# Nanobody substitutions against an RNA-binding S4 domain-containing protein

The target is an RNA-binding S4 domain-containing protein from unclassified Catenovulum.

Target sequence: MNIIVIKQQPIELYKLLKLEALVYGGGEAKMVIADGLVKLNGRTETQKRKKILAGDIIEFNGESFQVELAPDTELTADDLAEVERIKQLRQIEPAEPTTQTAKKPKRRPIQF

Starting nanobody, numbered sequentially along the chain: QVQLVESGGGVVQPGRSLRLSCAASGSIFSIFKMGWYRQAPGKQRELVASILIRSGRTNYADSVKGRFTISRDNSKNTMYLQMNSLKPEDTAVYYCYANTFGYGGGRKAEKLDYWGQGTQVTVSS

Here is the predicted structure of the unmutated complex.
Amino acid sequence: MNIIVIKQQPIELYKLLKLEALVYGGGEAKMVIADGLVKLNGRTETQKRKKILAGDIIEFNGESFQVELAPDTELTADDLAEVERIKQLRQIEPAEPTTQTAKKPKRRPIQF
Amino acid sequence: QVQLVESGGGVVQPGRSLRLSCAASGSIFSIFKMGWYRQAPGKQRELVASILIRSGRTNYADSVKGRFTISRDNSKNTMYLQMNSLKPEDTAVYYCYANTFGYGGGRKAEKLDYWGQGTQVTVSS
């Protein structure tokens, strides 16, 4: 298990991939996320701006990365509130897969 | 395509050192990870050490931590495994490994695995 240490949370998924040199740049980050090659906590994630928190597990290209917050990180009150809001939303989000969406752009399925 | 050629195996006494080399050629800009696996007779192939080429992140099996060091020389497209304080239980065929990933060159992103032919390391009196 690889460890990613972040100095701010939340952080957007594509920025994290770029900062950790897992991709060559932001363009590649956006493409691999959109094509469904990245998992967040065991589920394929296609939103490049998905908020990432300490404790998250990211899977990419056969590697797993556990996200941890640097020990001396100072988060603002606004960031702390946003982190808590995201955690609460994740607890109530349905696990049921969506088979169709009215607003989804045309995309190839990448999942097996 | 990526080709991998290992060298540096041999027979050594316990406590001695060997340095394995793996030269990569072909579509090397697409390599994401390189590493060393080993397989002793009657055992499953196991990871020894790996390096993520883009980030420089390394990973080691617990059994080799502190004794083995993976490194690379990008100018020669060569990965090394420095094996110090060798033990009889390190006796195995050592395989160079690489996987590829990326959209470079207009290809659809894929994960492809490549293996070298293996080099024997024998640690015995």

All structures and binding outcomes here come from computer prediction, and none was measured experimentally.

## CDR1 and CDR2 around target Tyr24, Glu28 and Glu63

The first variant, p.Arg54Ala in the binder's CDR2, ranked far worse than the starting design. Arg54 had formed a salt bridge with target Glu28, lain against Tyr24 and hydrogen-bonded to the Leu22 backbone. Alanine has neither the reach nor the charge for that work, which may explain why the variant could not be placed reliably on the target.

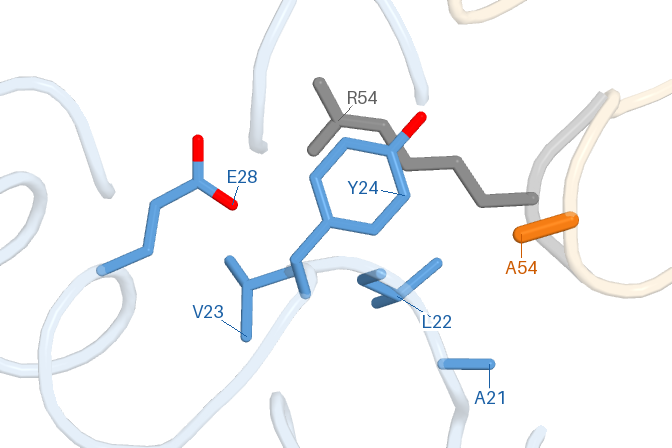
The p.Arg54Ala variant on the earlier pose near Leu22, Tyr24 and Glu28, with the old side chain gray, the new one orange and target residues blue. In every panel, a dashed line is a polar contact in that particular model; the discussion ignores those that don't recur across predictions.

For p.Lys33Asn in CDR1, the predicted effect was strongly negative. Lys33 had paired with target Glu63, whereas the shorter, neutral asparagine cannot form a salt bridge. The binding arrangement became uncertain, suggesting that this charge pair helped locate the nanobody.

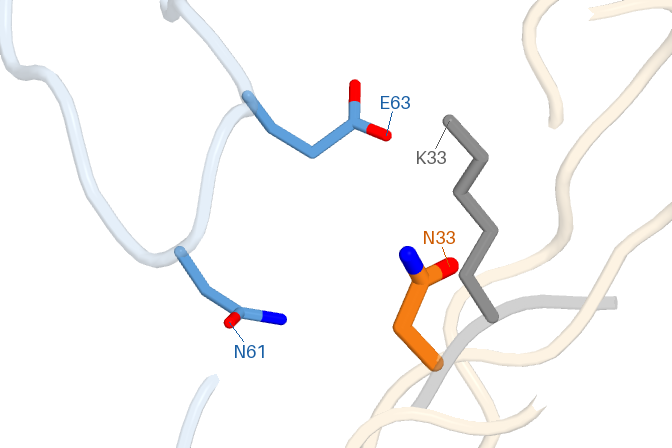
Binder p.Lys33Asn with target Asn61 and Glu63.

Next door, p.Phe32Arg ranked better and became the incumbent, the best design so far. Phe32 had rested against target Phe60 and Asn61. In a shifted pose, arginine instead lay along Tyr24 and formed a salt bridge with Glu28. Binder Ile31 replaced Phe29 as the backbone partner of Tyr24, and Lys33 gained a hydrogen bond to the Asn61 backbone, while Arg54 lost its bond to Leu22. The benefit may have come from the whole rearrangement.

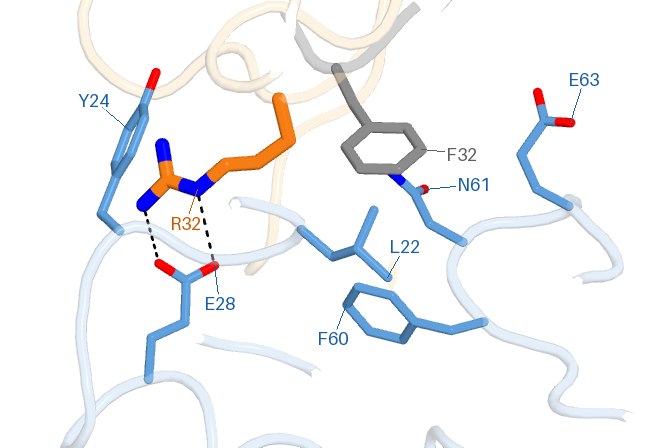
Binder p.Phe32Arg among target Tyr24, Glu28, Phe60 and Asn61.

Combining p.Arg32Gly + p.Ala109Thr gave a predicted loss. Glycine gave up the arginine's contacts with target Tyr24 and Glu28 and only grazed Asn61. In CDR3, Ala109 had sat against target Met31 and Asp35, with a backbone hydrogen bond to the latter, but the branched threonine found no lasting partner. Either substitution could have been responsible.

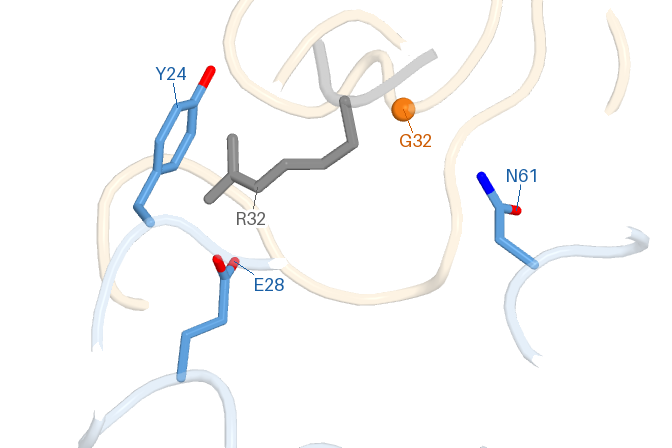
Binder p.Arg32Gly with target Tyr24, Glu28 and Asn61.

In CDR2, p.Leu52Arg was predicted to destabilize the complex severely. Leu52 had leaned on Phe65 in a target strand, and with arginine no dependable pose emerged. A long, charged side chain probably suited that aromatic surface poorly, even with Glu63 nearby.

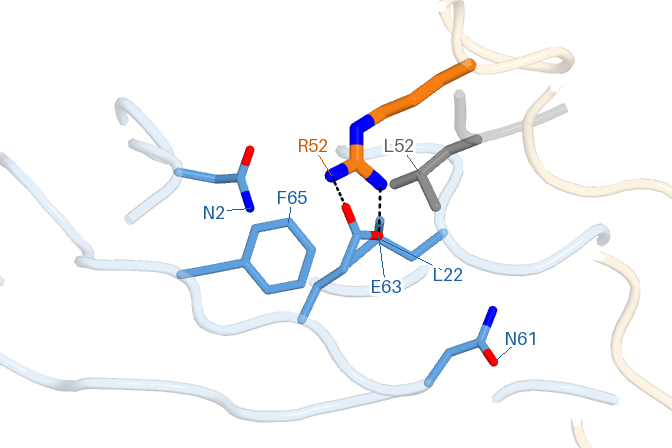
Binder p.Leu52Arg near target Leu22, Glu63 and Phe65.

## The loops facing target Ala21 and Asn61

The pair p.Ser55Ala + p.Lys111Ser produced a predicted gain, and both were carried forward. In CDR2, Ser55 had rested on target Ala21, while alanine only brushed the Glu20 to Leu22 stretch. In CDR3, Lys111 had simply lain against target Asn61, but serine hydrogen-bonded to it. The pose moved again, restoring binder Phe29's bond to Tyr24 and Leu52's contact with Glu63. The serine bond is a plausible contributor, although this variant could not separate the two substitutions.

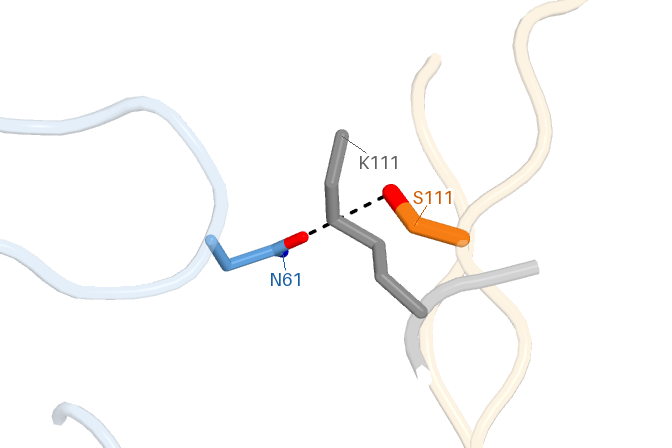
Binder p.Lys111Ser beside target Asn61.

With p.Lys108Arg in CDR3, the design ranked much worse. Binder Lys108 had no persistent contact with the target and the charge was conserved, yet the variant had no trustworthy pose. The contacts do not explain this result.

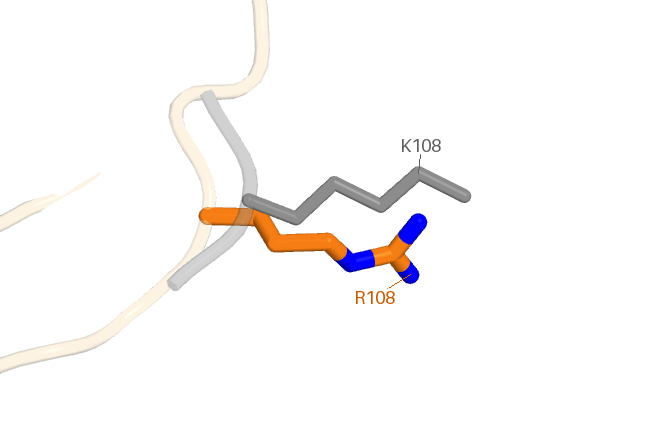
The p.Lys108Arg variant on the earlier pose, with no target residue near enough to draw.

The reversion p.Arg32Phe had a positive predicted effect and made a new incumbent. Position 32 left target Tyr24 and Glu28 to settle against Phe60, Asn61 and Glu63. Binder Arg54 moved its hydrogen bond from the Val23 backbone back to Leu22, and Tyr103 gained contact with Asp35. Arginine had been preferred alongside Ser55 and Lys111, and phenylalanine alongside Ala55 and Ser111, so the better choice apparently depended on the other loops.

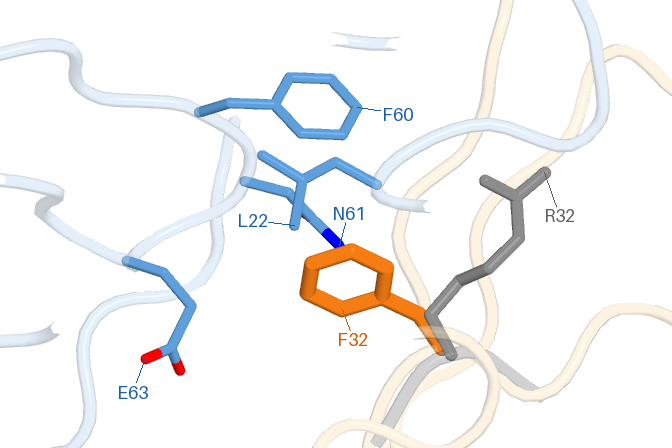
Binder p.Arg32Phe with target Phe60, Asn61 and Glu63, the old binder laid onto the new pose.

Together, p.Ala55Val + p.Arg57His in CDR2 ranked worse. Valine pressed against target Glu20 and Ala21, which alanine had only skimmed. Histidine kept Arg57's contact with target Asn2 but lost its salt bridge to Glu20 and its hydrogen bond to the Ile3 backbone, as might be expected of a shorter, mostly neutral side chain. Binder Tyr103 also lost its packing against Asp35. Neither substitution could be blamed alone.

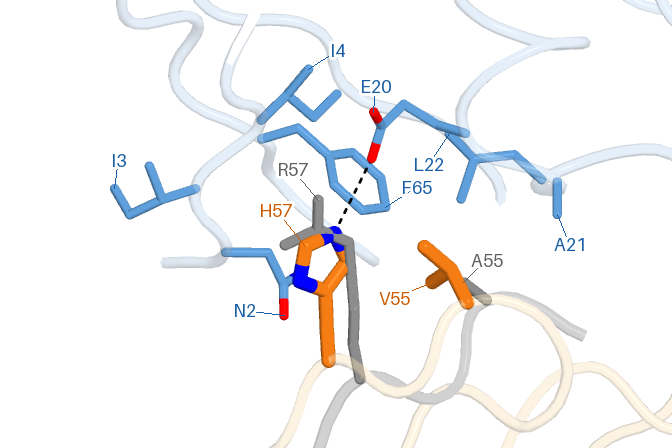
Binder p.Ala55Val + p.Arg57His near target Asn2, Ile3, Glu20 and Ala21.

A predicted loss followed p.Asp113Asn in CDR3. Asp113 had rested against Arg108 in the target's C-terminal tail, and asparagine did not hold that contact. Since the two side chains are nearly the same shape, the negative charge probably mattered, although no salt bridge had been modelled.

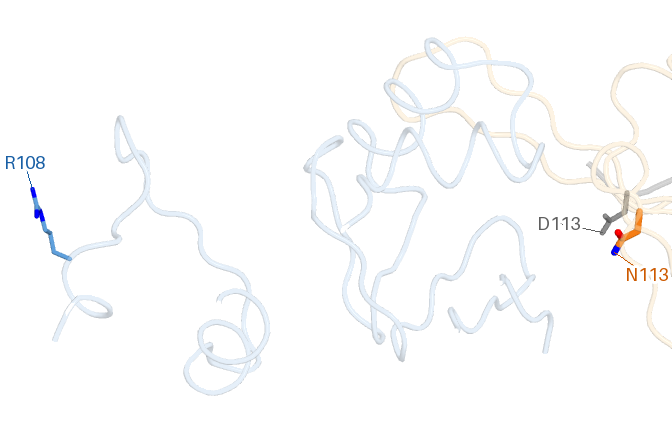
Binder p.Asp113Asn with target Arg108.

Back in CDR1, p.Phe32Asn was predicted to destabilize the complex. The ring's packing against target Phe60, Asn61 and Glu63 gave way to glancing contacts with Leu22, Val23, Glu28 and Asn61. The pose shifted, and new hydrogen bonds from binder Lys33 and Ser50 did not make up the difference. Phenylalanine and arginine had each engaged a patch here, whereas asparagine, like glycine, seemed too small to engage either.

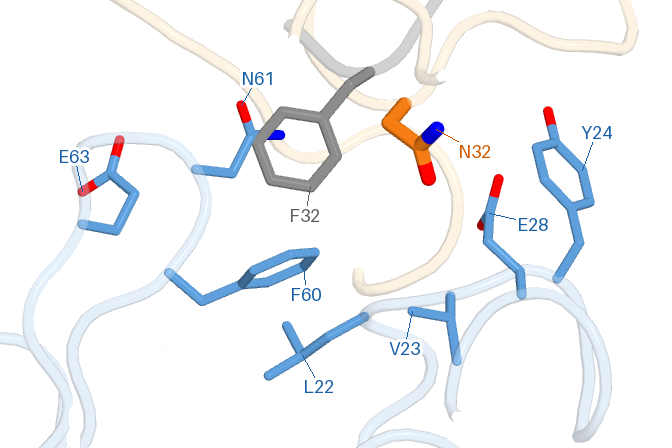
Binder p.Phe32Asn among target Leu22, Glu28, Phe60, Asn61 and Glu63.

## CDR3 at target Asn61 and the Met31 to Asp35 helix

The predicted effect of p.Ala109Gly + p.Ser111Asp was strongly negative. Ala109 had only light contact with target Leu37 and Pro105, and glycine lost even that. Aspartate stayed near target Asn61 without keeping the serine's hydrogen bond. The missing bond, the added charge or a more flexible loop could each have contributed.

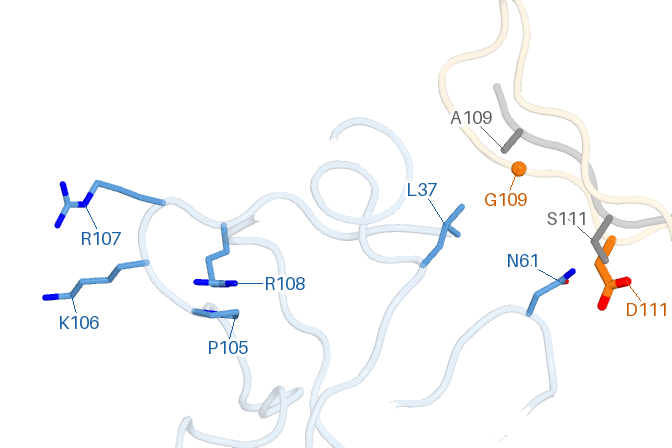
Binder p.Ala109Gly + p.Ser111Asp near target Leu37, Asn61 and Pro105.

Enlarging a CDR3 aromatic with p.Tyr103Trp gave a worse ranking. Tyr103 had covered Met31, Val32 and Asp35 on the target helix, hydrogen-bonding to Asp35 and the Met31 backbone. Tryptophan kept the Asp35 bond and reached Glu28, but lost the backbone bond and the packing against Asp35. Tyrosine's hydroxyl, which can both donate and accept hydrogen bonds, seemed the better match.

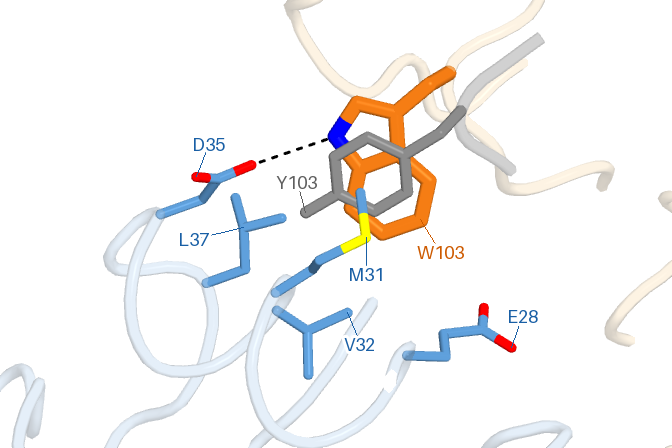
Binder p.Tyr103Trp against target Glu28, Met31, Val32 and Asp35.

On its own, p.Ser111Ala caused a large predicted loss. Removing the hydroxyl abolished the hydrogen bond to target Asn61 and left no stable contact, while binder Arg54 also lost its bond to the Leu22 backbone. This supported a role for the serine's hydrogen bond beyond its small size.

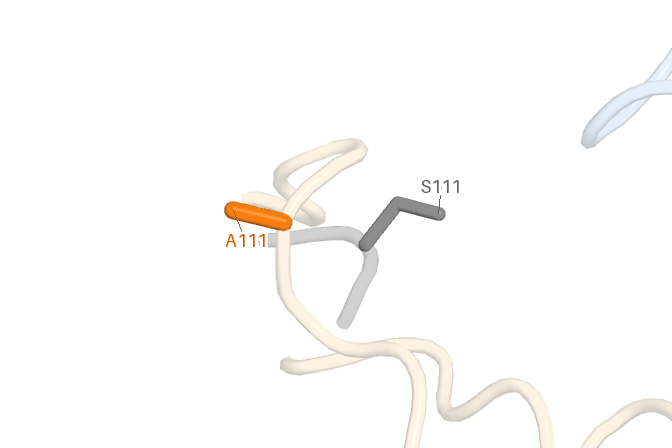
Binder p.Ser111Ala, the old binder laid onto the new pose, with no target residue near enough to draw.

## CDR2 near target Glu20

Tested singly, p.Ala55Val ranked far worse. Valine lay against target Glu20, and the distant binder Tyr103 again lost its packing against Asp35. The branched side chain may have nudged the nanobody out of position. The contacts leave it unclear why the loss was milder when His57 was also present.

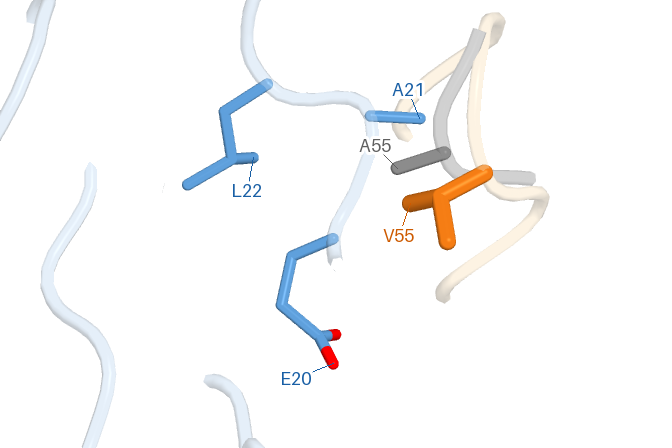
Binder p.Ala55Val beside target Glu20, Ala21 and Leu22.

The substitution p.Arg57Lys left the ranking essentially unchanged, and the incumbent kept arginine. Lysine preserved the contact with target Asn2, the hydrogen bond to the Ile3 backbone and the Glu20 salt bridge, and it also reached Phe65. A long, positively charged side chain of either kind appeared sufficient.

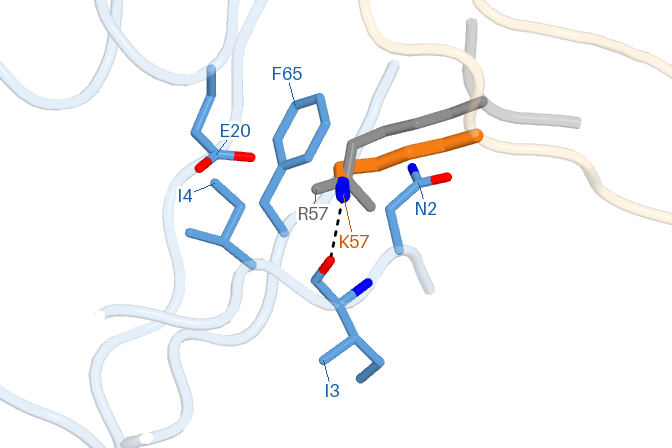
Binder p.Arg57Lys with target Asn2, Ile3, Glu20 and Phe65.

## The ends of CDR3 and the target strands

Near the start of CDR3, p.Asn99Gln was predicted to destabilize the complex considerably. Asn99 had hydrogen-bonded to target Asn61, but glutamine made only faint contact. Both carry an amide, so the extra methylene probably put it in the wrong place. A new contact between binder Ala109 and target Leu37 did not compensate.

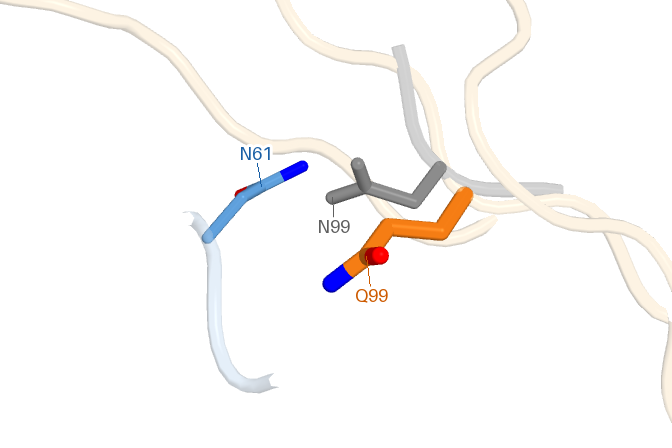
Binder p.Asn99Gln beside target Asn61.

The charge reversal p.Asp113Lys brought a large predicted loss. Contact with target Arg108 vanished, the pose moved and binder Asn99 lost its bond to Asn61, although Arg54 regained a salt bridge with Glu28. A neutral residue had hurt and a positive one hurt more, consistent with the basic target tail preferring an acidic partner.

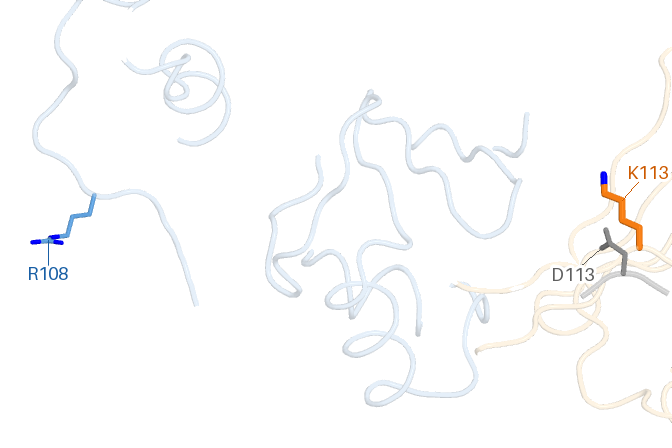
Binder p.Asp113Lys with target Arg108.

The variant p.Leu52Trp + p.Asp113Ser ranked much worse. Tryptophan retained leucine's contacts with target Glu63 and Phe65, reached Leu22 and Phe60, and hydrogen-bonded to Glu63. In the shifted pose, however, binder Phe32 lost Phe60 and Glu63, suggesting that the larger ring displaced it. Serine also gave up target Arg108, so the loss could not be assigned to tryptophan alone.

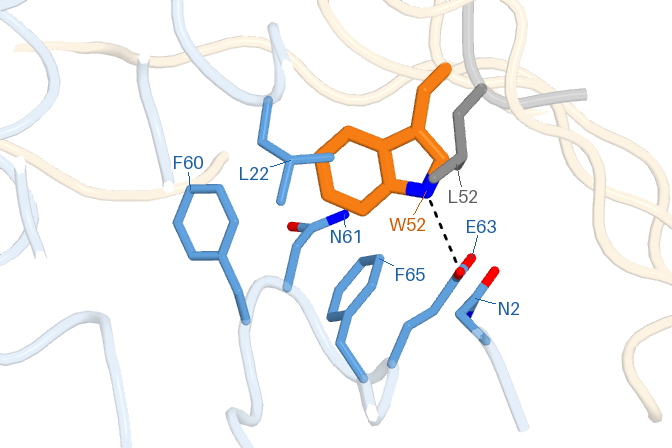
Binder p.Leu52Trp among target Leu22, Phe60, Glu63 and Phe65.

## The whole interface

The best design overall carried p.Ser55Ala + p.Lys111Ser, with position 32 back at phenylalanine. It ranked far better than the start, and its interface was predicted with confidence.

Final sequence: QVQLVESGGGVVQPGRSLRLSCAASGSIFSIFKMGWYRQAPGKQRELVASILIRAGRTNYADSVKGRFTISRDNSKNTMYLQMNSLKPEDTAVYYCYANTFGYGGGRKAESLDYWGQGTQVTVSS

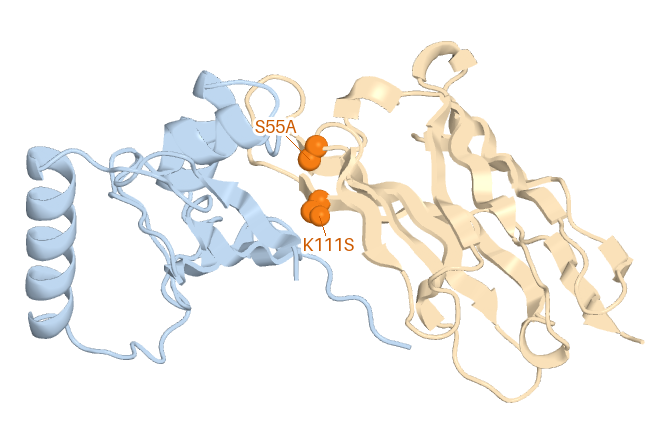
The final complex, with the target pale blue, the binder pale orange and side chains differing from the start as orange spheres.

The predictions favored a binder that surrounded target Asn61 with short, accurately placed polar groups, Asn99 and Ser111. Beside them, binder Phe32 and Phe101 covered Phe60 and Asn61, with Phe101 extending to Val32 and Leu37, and Tyr103 supplied both a ring and hydrogen bonds to the helix. Target Phe65 appeared to suit a moderately sized hydrophobic residue, Leu52.

Around this core, the predictions favored Lys33 opposite target Glu63, arginine or lysine at 57 opposite Glu20, and Arg54 along Leu22 to Tyr24. Position 55 did best kept small and 113 kept acidic, facing target Arg108. Framework Arg45 and Trp115 also met the tail at Phe112, although they, like Phe101, were never varied.

The substitutions to avoid were those that shortened the long side chains at 32, 33 or 54, added bulk at 52, 55, 99 or 103, or removed the hydroxyl at 111 or the negative charge at 113. Extra contacts did not guarantee better predicted binding, and even the conservative replacement of binder Lys108, which had no lasting target contact, proved costly.